How does a binder grip a surface where greasy side chains lie among charged ones? The site on this target, a DUF3291 domain-containing protein from Actinomycetes, spans helices and strands that mix leucine and valine with arginine, lysine and glutamate. Covering the first kind can mean stripping water from the second.

The target sequence: MLRTGWQAGPASGGPVLVAVTDFHATRRRDLLAVARAGRSLANAWPSMPGAVGMWLWTMPLAGRSGSVSVWTSEDALKSFVRRPPHTQIVRRFANAGTLHTHRWWMPEFDRDQAWRTSREHLVPKK

The starting binder, a nanobody: QVQLVESGGGLVQPGRSLRLSCAASGYTISYNQVAWYRQAPGKQRELVASIYDFGITVYADSVKGRFTISRDNGKNTVYLQMNSLKPEDTAVYYCNVKSRDYWGQGTQVTVSS

Folding the sequences together gives this model.
């Protein structure tokens, strides 16, 4: 698994909502295009309303790519996912693979724990 | 365990409407991508519509403005409202829970004079 560094957003504190996206590409060429689109979205993170931060990740051999994002509210996450830049990406890749999603609340934000729990959703232990 | 049951297909005249249902049991379909696919005889299965978390929807160009996908989480069911049906919409329609690759058995839609 390849992961970016933490991309900080403008928000902090309190309980947080962690959102995991996991795209399973049908073709390897589409995986690169999805990863590039994800990086373009991440460039806006410093000013993303309600965002605490995020990582991008990829598992090239498994044909998977996605994100882990952290939000101060469900409304902040909803607003982000419904904005045209994000919806355009969903439409572009709707026929290129399958999107899996997970989300949960952390009562107190701990960046290392947010990543560990997200990874357990992505790569279940045996 | 997990079962997807499509219903609502039938034979209709061009210009009429049908509403397909996909009822899930043994699995909660909230938050995950659910899609309708269709397959006409001799053709590859094609994506018709998808619904994502927060009600984001995607449609094939051939059905935009005519078909509407929706979800009722309380009934664990996804719907496809098909308006202004055309003969080229004739196919077996399948629902699919994309994250688990679960498929229903399909429901036949035939649009003919």
């Amino acid at each position: 698994m390849l992961r970016t560094g933490w991309q900080a957003g403008p928000a902090s504190g309190g309980p947080v909502l962690v959102a995991v996206t996991d795209f399973h590409a049908t073709r390897r060429r589409d995986l690169l295009a999805v990863a590039r689109a994800g990086r373009s979205l991440a460039n806006a993170w410093p000013s993303m309303p309600g965002a605490v931060g995020m990582w991008l990740w990829t598992m090239p051999l498994a044909g998977r790519s996605g994100s882990v994002s952290v939000w101060t509210s469900e409304d902040a996450l909803k607003s982000f996912v419904r904005r045209p830049p994000h919806t355009q990406i969903v439409r572009r890749f709707a026929n290129a693979g399958t999107l899996h999603t997970h989300r949960w609340w952390m009562p107190e934000f701990d960046r290392d724990q947010a990543w560990r729990t997200s990874r357990e959703h992505l790569v279940p232990k045996k | 365990q997990v079962q997807l049951v499509e219903s609502g297909g039938g034979l209709v005249q061009p210009g009429r409407s049908l509403r397909l249902s996909c009822a899930a049991s043994g699995y909660t379909i909230s938050y995950n991508q659910v899609a309708w696919y269709r397959q006409a005889p001799g053709k590859q299965r094609e994506l018709v519509a998808s619904i994502y978390d927060f009600g984001i929807t995607v449609y094939a160009d051939s059905v935009k403005g005519r078909f509407t996908i929706s979800r009722d989480n309380g009934k664990n069911t996804v719907y496809l409202q098909m308006n202004s049906l055309k003969p080229e919409d004739t196919a077996v329609y399948y629902c699919n829970v994309k994250s688990r690759d679960y498929w229903g058995q399909g429901t036949q839609v035939t649009v003919s004079s």

Nothing here is measured: structures and binding effects alike are computational predictions. Numbering runs sequentially along each chain, and every mutation is in the binder.

Q: Suppose we change glutamine 33 to alanine, phenylalanine 54 to glutamine and glycine 55 to glutamine. What happens to binding?

A: It probably weakens sharply, and the variant has no reliable placement. Originally, Gln33 hydrogen-bonds to the backbone of target Leu99, while Phe54 rests against a target helix around Leu77 and Val81. Losing either could hurt.

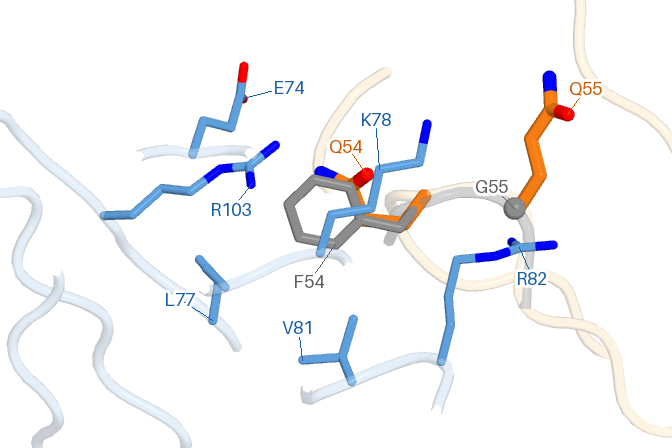
Phenylalanine 54 and glycine 55 to glutamine, overlaid on the earlier pose, with old side chains gray, new ones orange and target residues, including Leu77 and Val81, blue. In every panel, a dashed line is a polar contact in that particular model; the description keeps to bonds found in a majority of the models.

Q: Would I regret ordering asparagine 32 to serine?

A: Not really; predicted binding is about the same, and the starting design stays. Asn32 only grazes target His100 and Thr101, so little seems lost when the shorter serine makes no lasting contact.

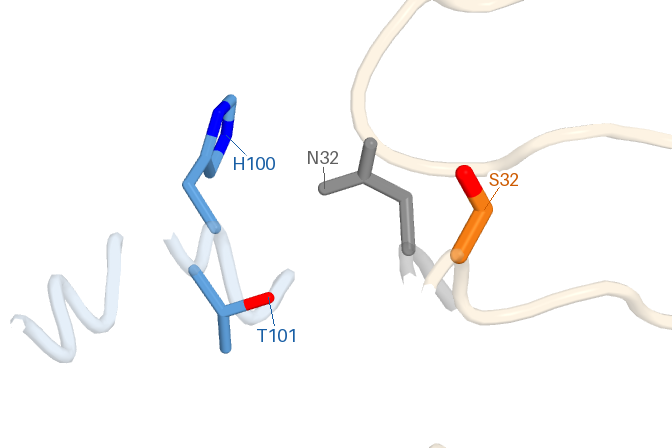
Asparagine 32 to serine, beside target His100 and Thr101.

Q: Were the binder to carry asparagine 32 to lysine, tyrosine 52 to lysine and glycine 55 to proline, how would it fare?

A: Likely far worse than the running best, with no convincing pose. Tyr52 had covered target Val90 and Leu99, unwelcoming neighbors for a charge, and proline may also distort the binder's loop.

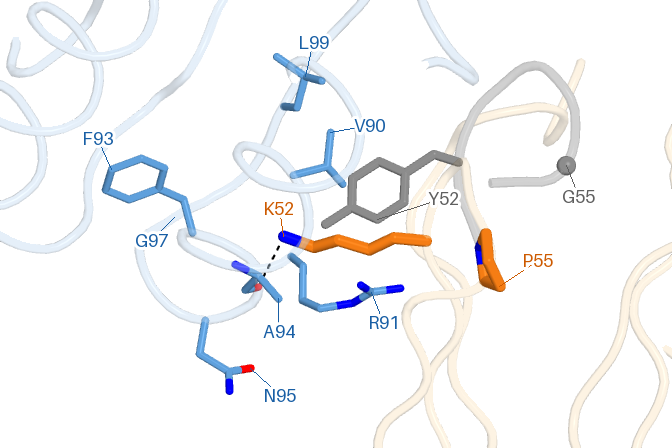
Tyrosine 52 to lysine and glycine 55 to proline, near target Val90, Ala94 and Leu99.

Q: Quick question: does tyrosine 52 to phenylalanine improve binding?

A: No, computed binding holds about level, so tyrosine stays. The ring still meets target Val90, though no longer Leu99, suggesting the hydroxyl is dispensable.

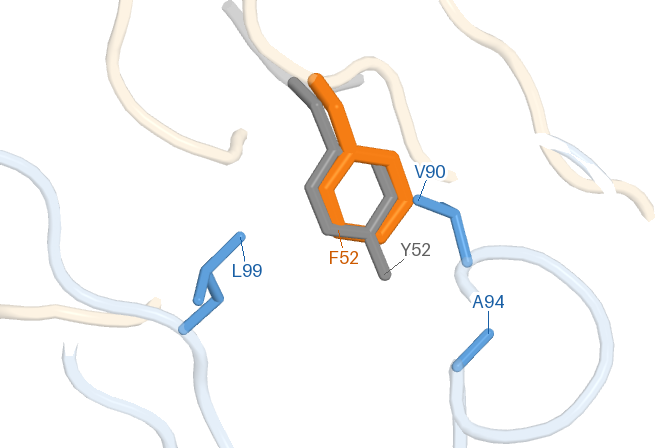
Tyrosine 52 to phenylalanine, with target Val90, Ala94 and Leu99.

Q: How does isoleucine 56 to aspartate compare with the running best in affinity?

A: It falls far short in the prediction, with no dependable pose. Ile56 sits against target Val81 and Thr87, where a carboxylate would presumably shed water for little return.

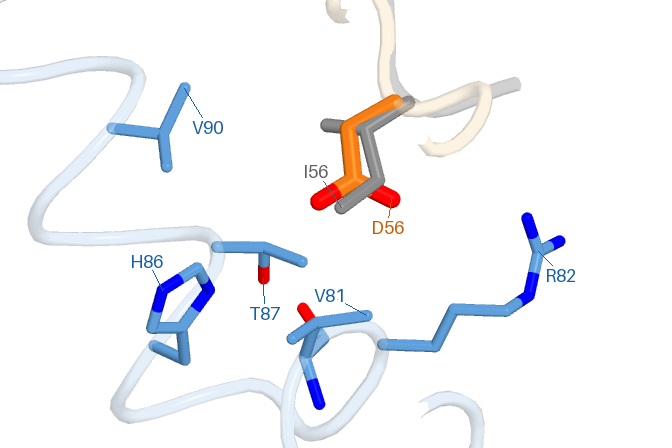
Isoleucine 56 to aspartate, overlaid on the earlier pose near target Val81 and Thr87.

Q: Suppose we change serine 99 to threonine. What happens?

A: Binding likely improves, and this becomes the running best. Ser99, in the CDR3 loop, touches target His100; threonine keeps that contact and also reaches target Thr98. Its extra methyl group plausibly fits the strand more snugly.

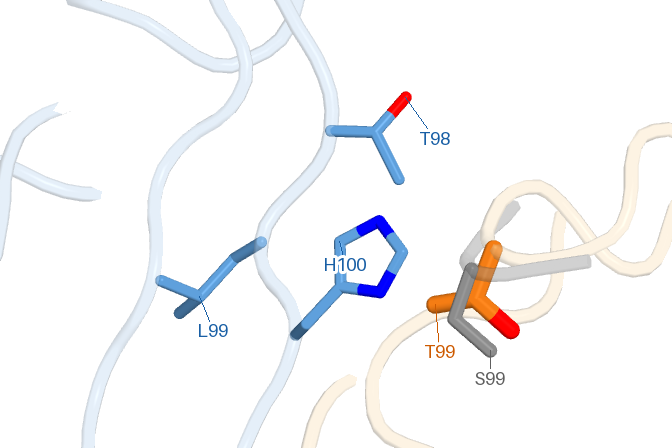
Serine 99 to threonine, against target Thr98, Leu99 and His100.

Q: Would I regret ordering tyrosine 52 to asparagine, phenylalanine 54 to methionine and valine 58 to serine?

A: Probably; modelled binding gets much worse, and no clear pose emerges. The CDR2 loop gives up two rings, plus the valine lying against target Arg91 and Ala94. Lost nonpolar surface is a likely cause, though no single mutation can be blamed.

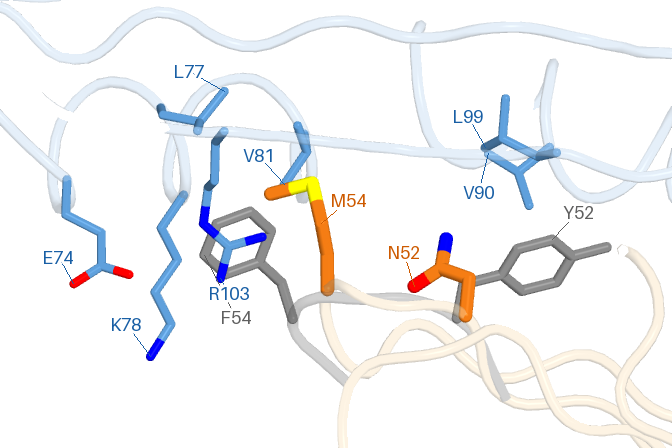
Phenylalanine 54 to methionine and tyrosine 52 to asparagine, overlaid on the earlier pose near target Leu77, Val81 and Val90.

Q: Were the binder to carry aspartate 53 to asparagine, glycine 55 to histidine and threonine 99 to tyrosine, how would it fare?

A: Likely far worse, with its placement uncertain. Neutral asparagine cannot keep Asp53's salt bridge to target Arg103, and the two larger side chains may crowd target Arg82 and His100.

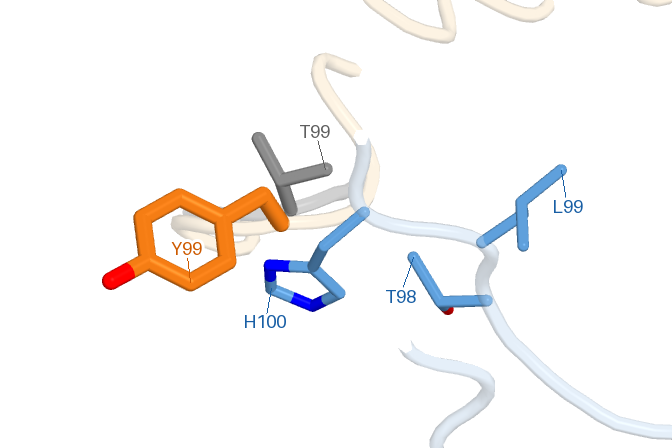
Threonine 99 to tyrosine, overlaid on the earlier pose beside target Thr98 and His100.

Q: Do tyrosine 31 to leucine, phenylalanine 54 to tyrosine and isoleucine 56 to valine improve binding?

A: Yes, predicted binding goes up, and all three carry forward. Tyr54 keeps the ring's helix contacts and adds a hydrogen bond to target Glu74. Val56 touches target Arg82 and Val90 as well as Val81 and Thr87, while binder Asp53 gains a hydrogen bond to target Thr101. Position 31 has no stable contact just before or after the change, so CDR2 is the likelier source of the gain.

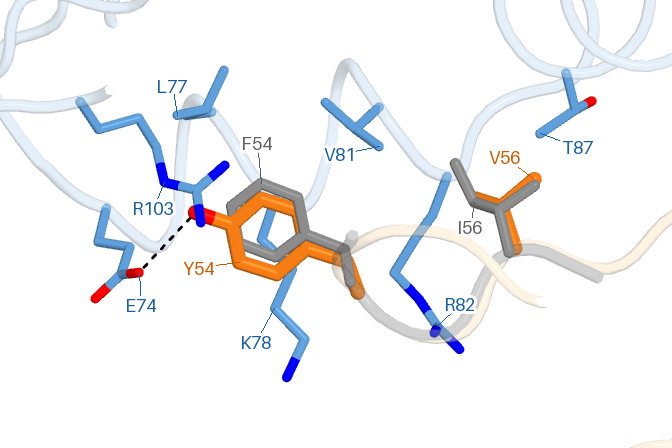
Phenylalanine 54 to tyrosine and isoleucine 56 to valine, with target Glu74, Val81 and Thr87.

Q: How does a variant with aspartate 53 to glutamate, tyrosine 54 to aspartate and valine 58 to glutamate compare with the running best?

A: Its computed affinity falls far short, and it lacks a credible pose. Acids might seem suited to target Arg82, Arg91 and Arg103, but here they replace a ring and a valine, whose packing charge probably cannot make up for.

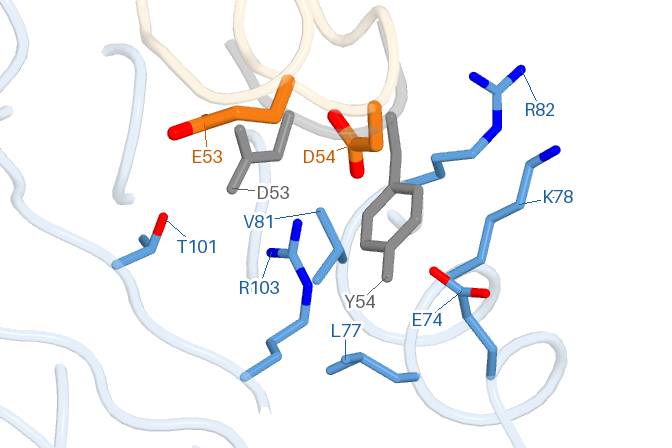
Tyrosine 54 to aspartate and aspartate 53 to glutamate, overlaid on the earlier pose near target Glu74, Arg82 and Arg103.

Q: Suppose we change only tyrosine 54 to asparagine. What happens?

A: Binding probably weakens greatly, leaving no trustworthy pose. Tyrosine contacts target Glu74, Leu77, Lys78, Val81, Arg82 and Arg103, and a small polar amide seems unable to fill that space.

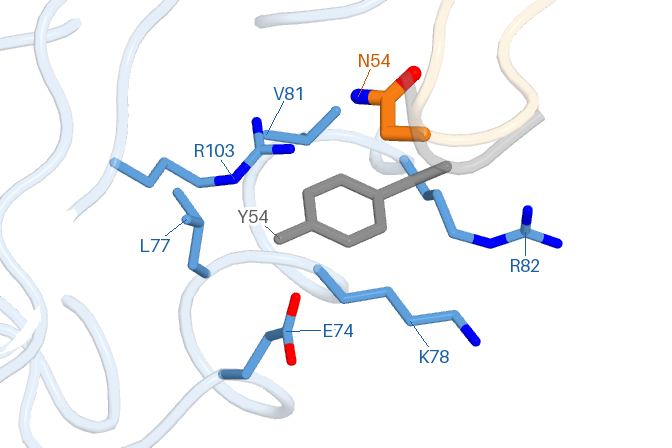
Tyrosine 54 to asparagine, overlaid on the earlier pose among target Glu74, Leu77 and Val81.

Q: Would I regret ordering glycine 55 to alanine, threonine 57 to histidine and valine 58 to threonine?

A: Probably; expected binding drops steeply, and the pose becomes uncertain. Gly55 and Thr57 merely brush the target, whereas Val58 rests on target Val90, Arg91 and Ala94. A hydroxyl may be unwelcome there, or the loop may need glycine's flexibility.

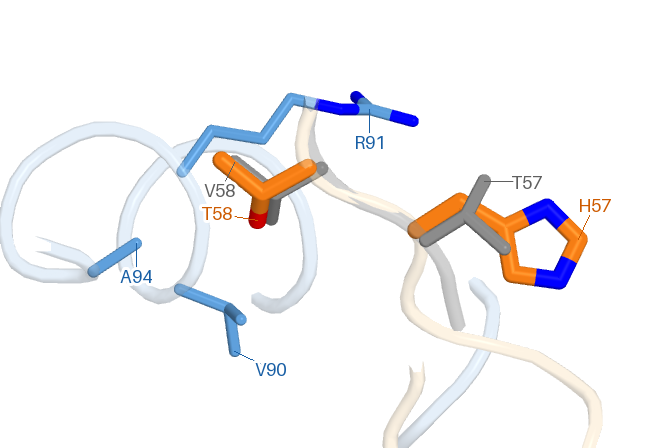
Valine 58 to threonine and threonine 57 to histidine, overlaid on the earlier pose by target Val90, Arg91 and Ala94.

Q: Were the binder to carry tyrosine 52 to serine, aspartate 53 to phenylalanine and threonine 57 to tyrosine, how would it fare?

A: Likely worse, in a shifted pose. Phe53 finds target Phe23, Val90 and Phe93, Ser52 hydrogen-bonds to the backbone of target Ala94, and Tyr57 has no regular partner. The salt bridge to target Arg103 and hydrogen bonds to target Thr101 and Glu74 disappear, apparently outweighing the new contacts.

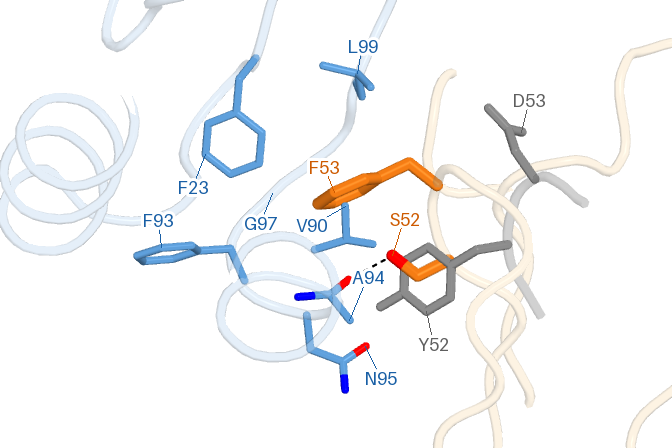
Aspartate 53 to phenylalanine and tyrosine 52 to serine near target Phe23, Phe93 and Ala94, with the old binder overlaid on the new pose.

Q: Quick question: does taking threonine 99 back to serine help?

A: No, it is predicted to bind far worse. Both residues touch target His100, so the contacts do not explain the drop, though its direction agrees with the earlier preference for threonine.

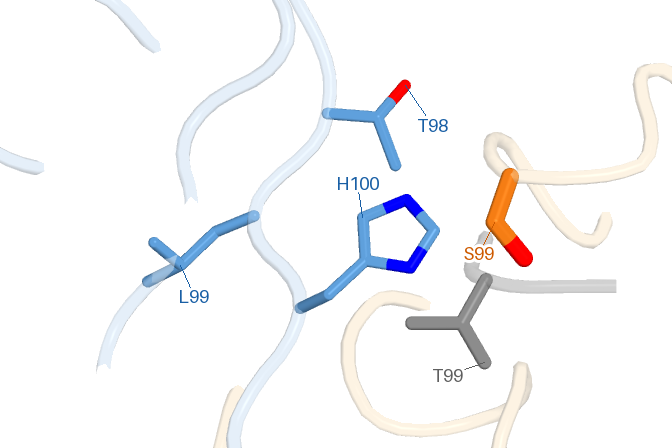
Threonine 99 to serine, beside target Thr98, Leu99 and His100.

Q: How does a variant with leucine 31 to tyrosine, glutamine 33 to arginine and tyrosine 54 to phenylalanine compare in affinity?

A: It outperforms the running best by a wide predicted margin and replaces it. Unlike the leucine, Tyr31 lies along target Thr101, His102 and Arg103. Arg33 presses against target Thr98 and Leu99, where glutamine only skimmed Leu99. Binder Tyr27 and Asn32 gain hydrogen bonds to target His100 and the Thr101 backbone, respectively.

Phe54 stays on the helix, but the hydrogen bond to target Glu74 goes, as do binder Asp53's bond to Thr101 and binder Thr99's contact with His100. Broader coverage of the strand plausibly more than compensates, though no mutation is tested alone.

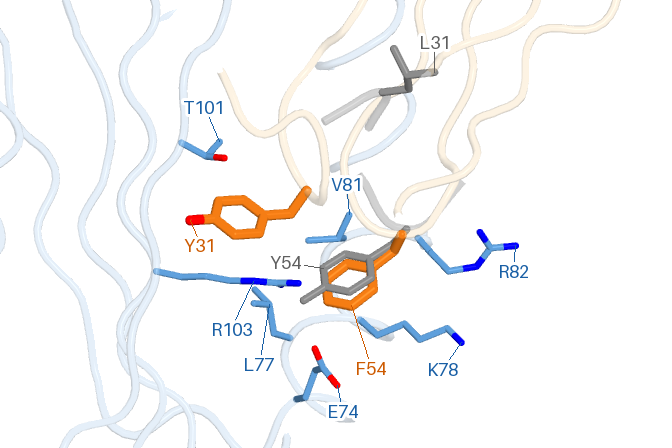
Tyrosine 54 to phenylalanine and leucine 31 to tyrosine, with target Glu74, Val81, Thr101 and Arg103.

Q: Suppose we change arginine 100 to threonine. What happens?

A: Binding probably weakens, so arginine stays. Binder Arg100 reaches target Thr26, while threonine only grazes target Thr98. The lost reach may matter more than the contact binder Phe54 gains with target Arg103.

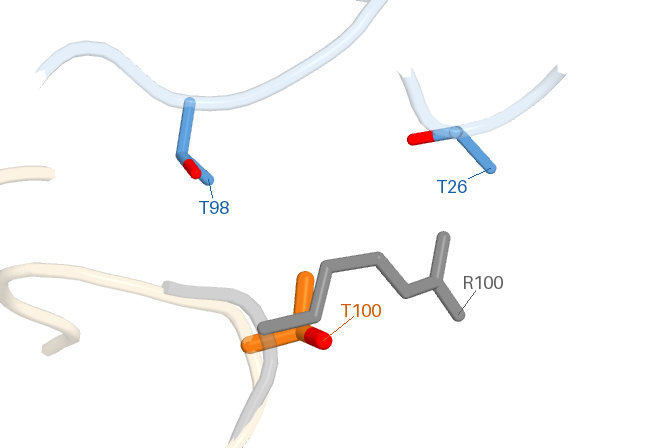
Arginine 100 to threonine, near target Thr26 and Thr98.

The overall best, predicted to bind far better than the start and with a confidently modelled interface, carries three net mutations: glutamine 33 to arginine, isoleucine 56 to valine and serine 99 to threonine.

Its sequence: QVQLVESGGGLVQPGRSLRLSCAASGYTISYNRVAWYRQAPGKQRELVASIYDFGVTVYADSVKGRFTISRDNGKNTVYLQMNSLKPEDTAVYYCNVKTRDYWGQGTQVTVSS

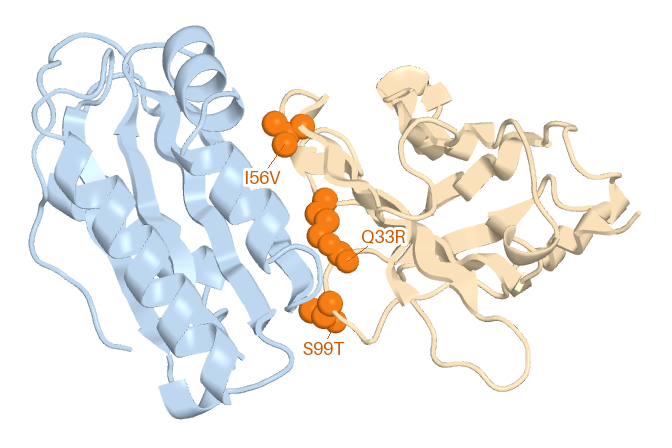
The whole final complex, target pale blue and binder pale orange, with side chains that differ from the start as orange spheres.

For this target, the predictions favor a largely nonpolar CDR2: phenylalanine or tyrosine at 54 against target Leu77 and Val81, another ring at 52 over target Val90, valine or isoleucine at 56, and valine at 58. Binder Asp53 supplies the salt bridge to target Arg103.

Along the target's strands, they favor threonine over serine at binder position 99, which ends up against target His24, and binder Tyr31 and Arg33 together covering target Thr98 to Arg103. A long arginine at binder position 100 extends the interface to target Thr26.

They disfavor aspartate at 56 and a small polar residue at 54. Replacing binder Asp53, Gly55 or Val58 also looks risky, although that evidence comes only from combined mutations.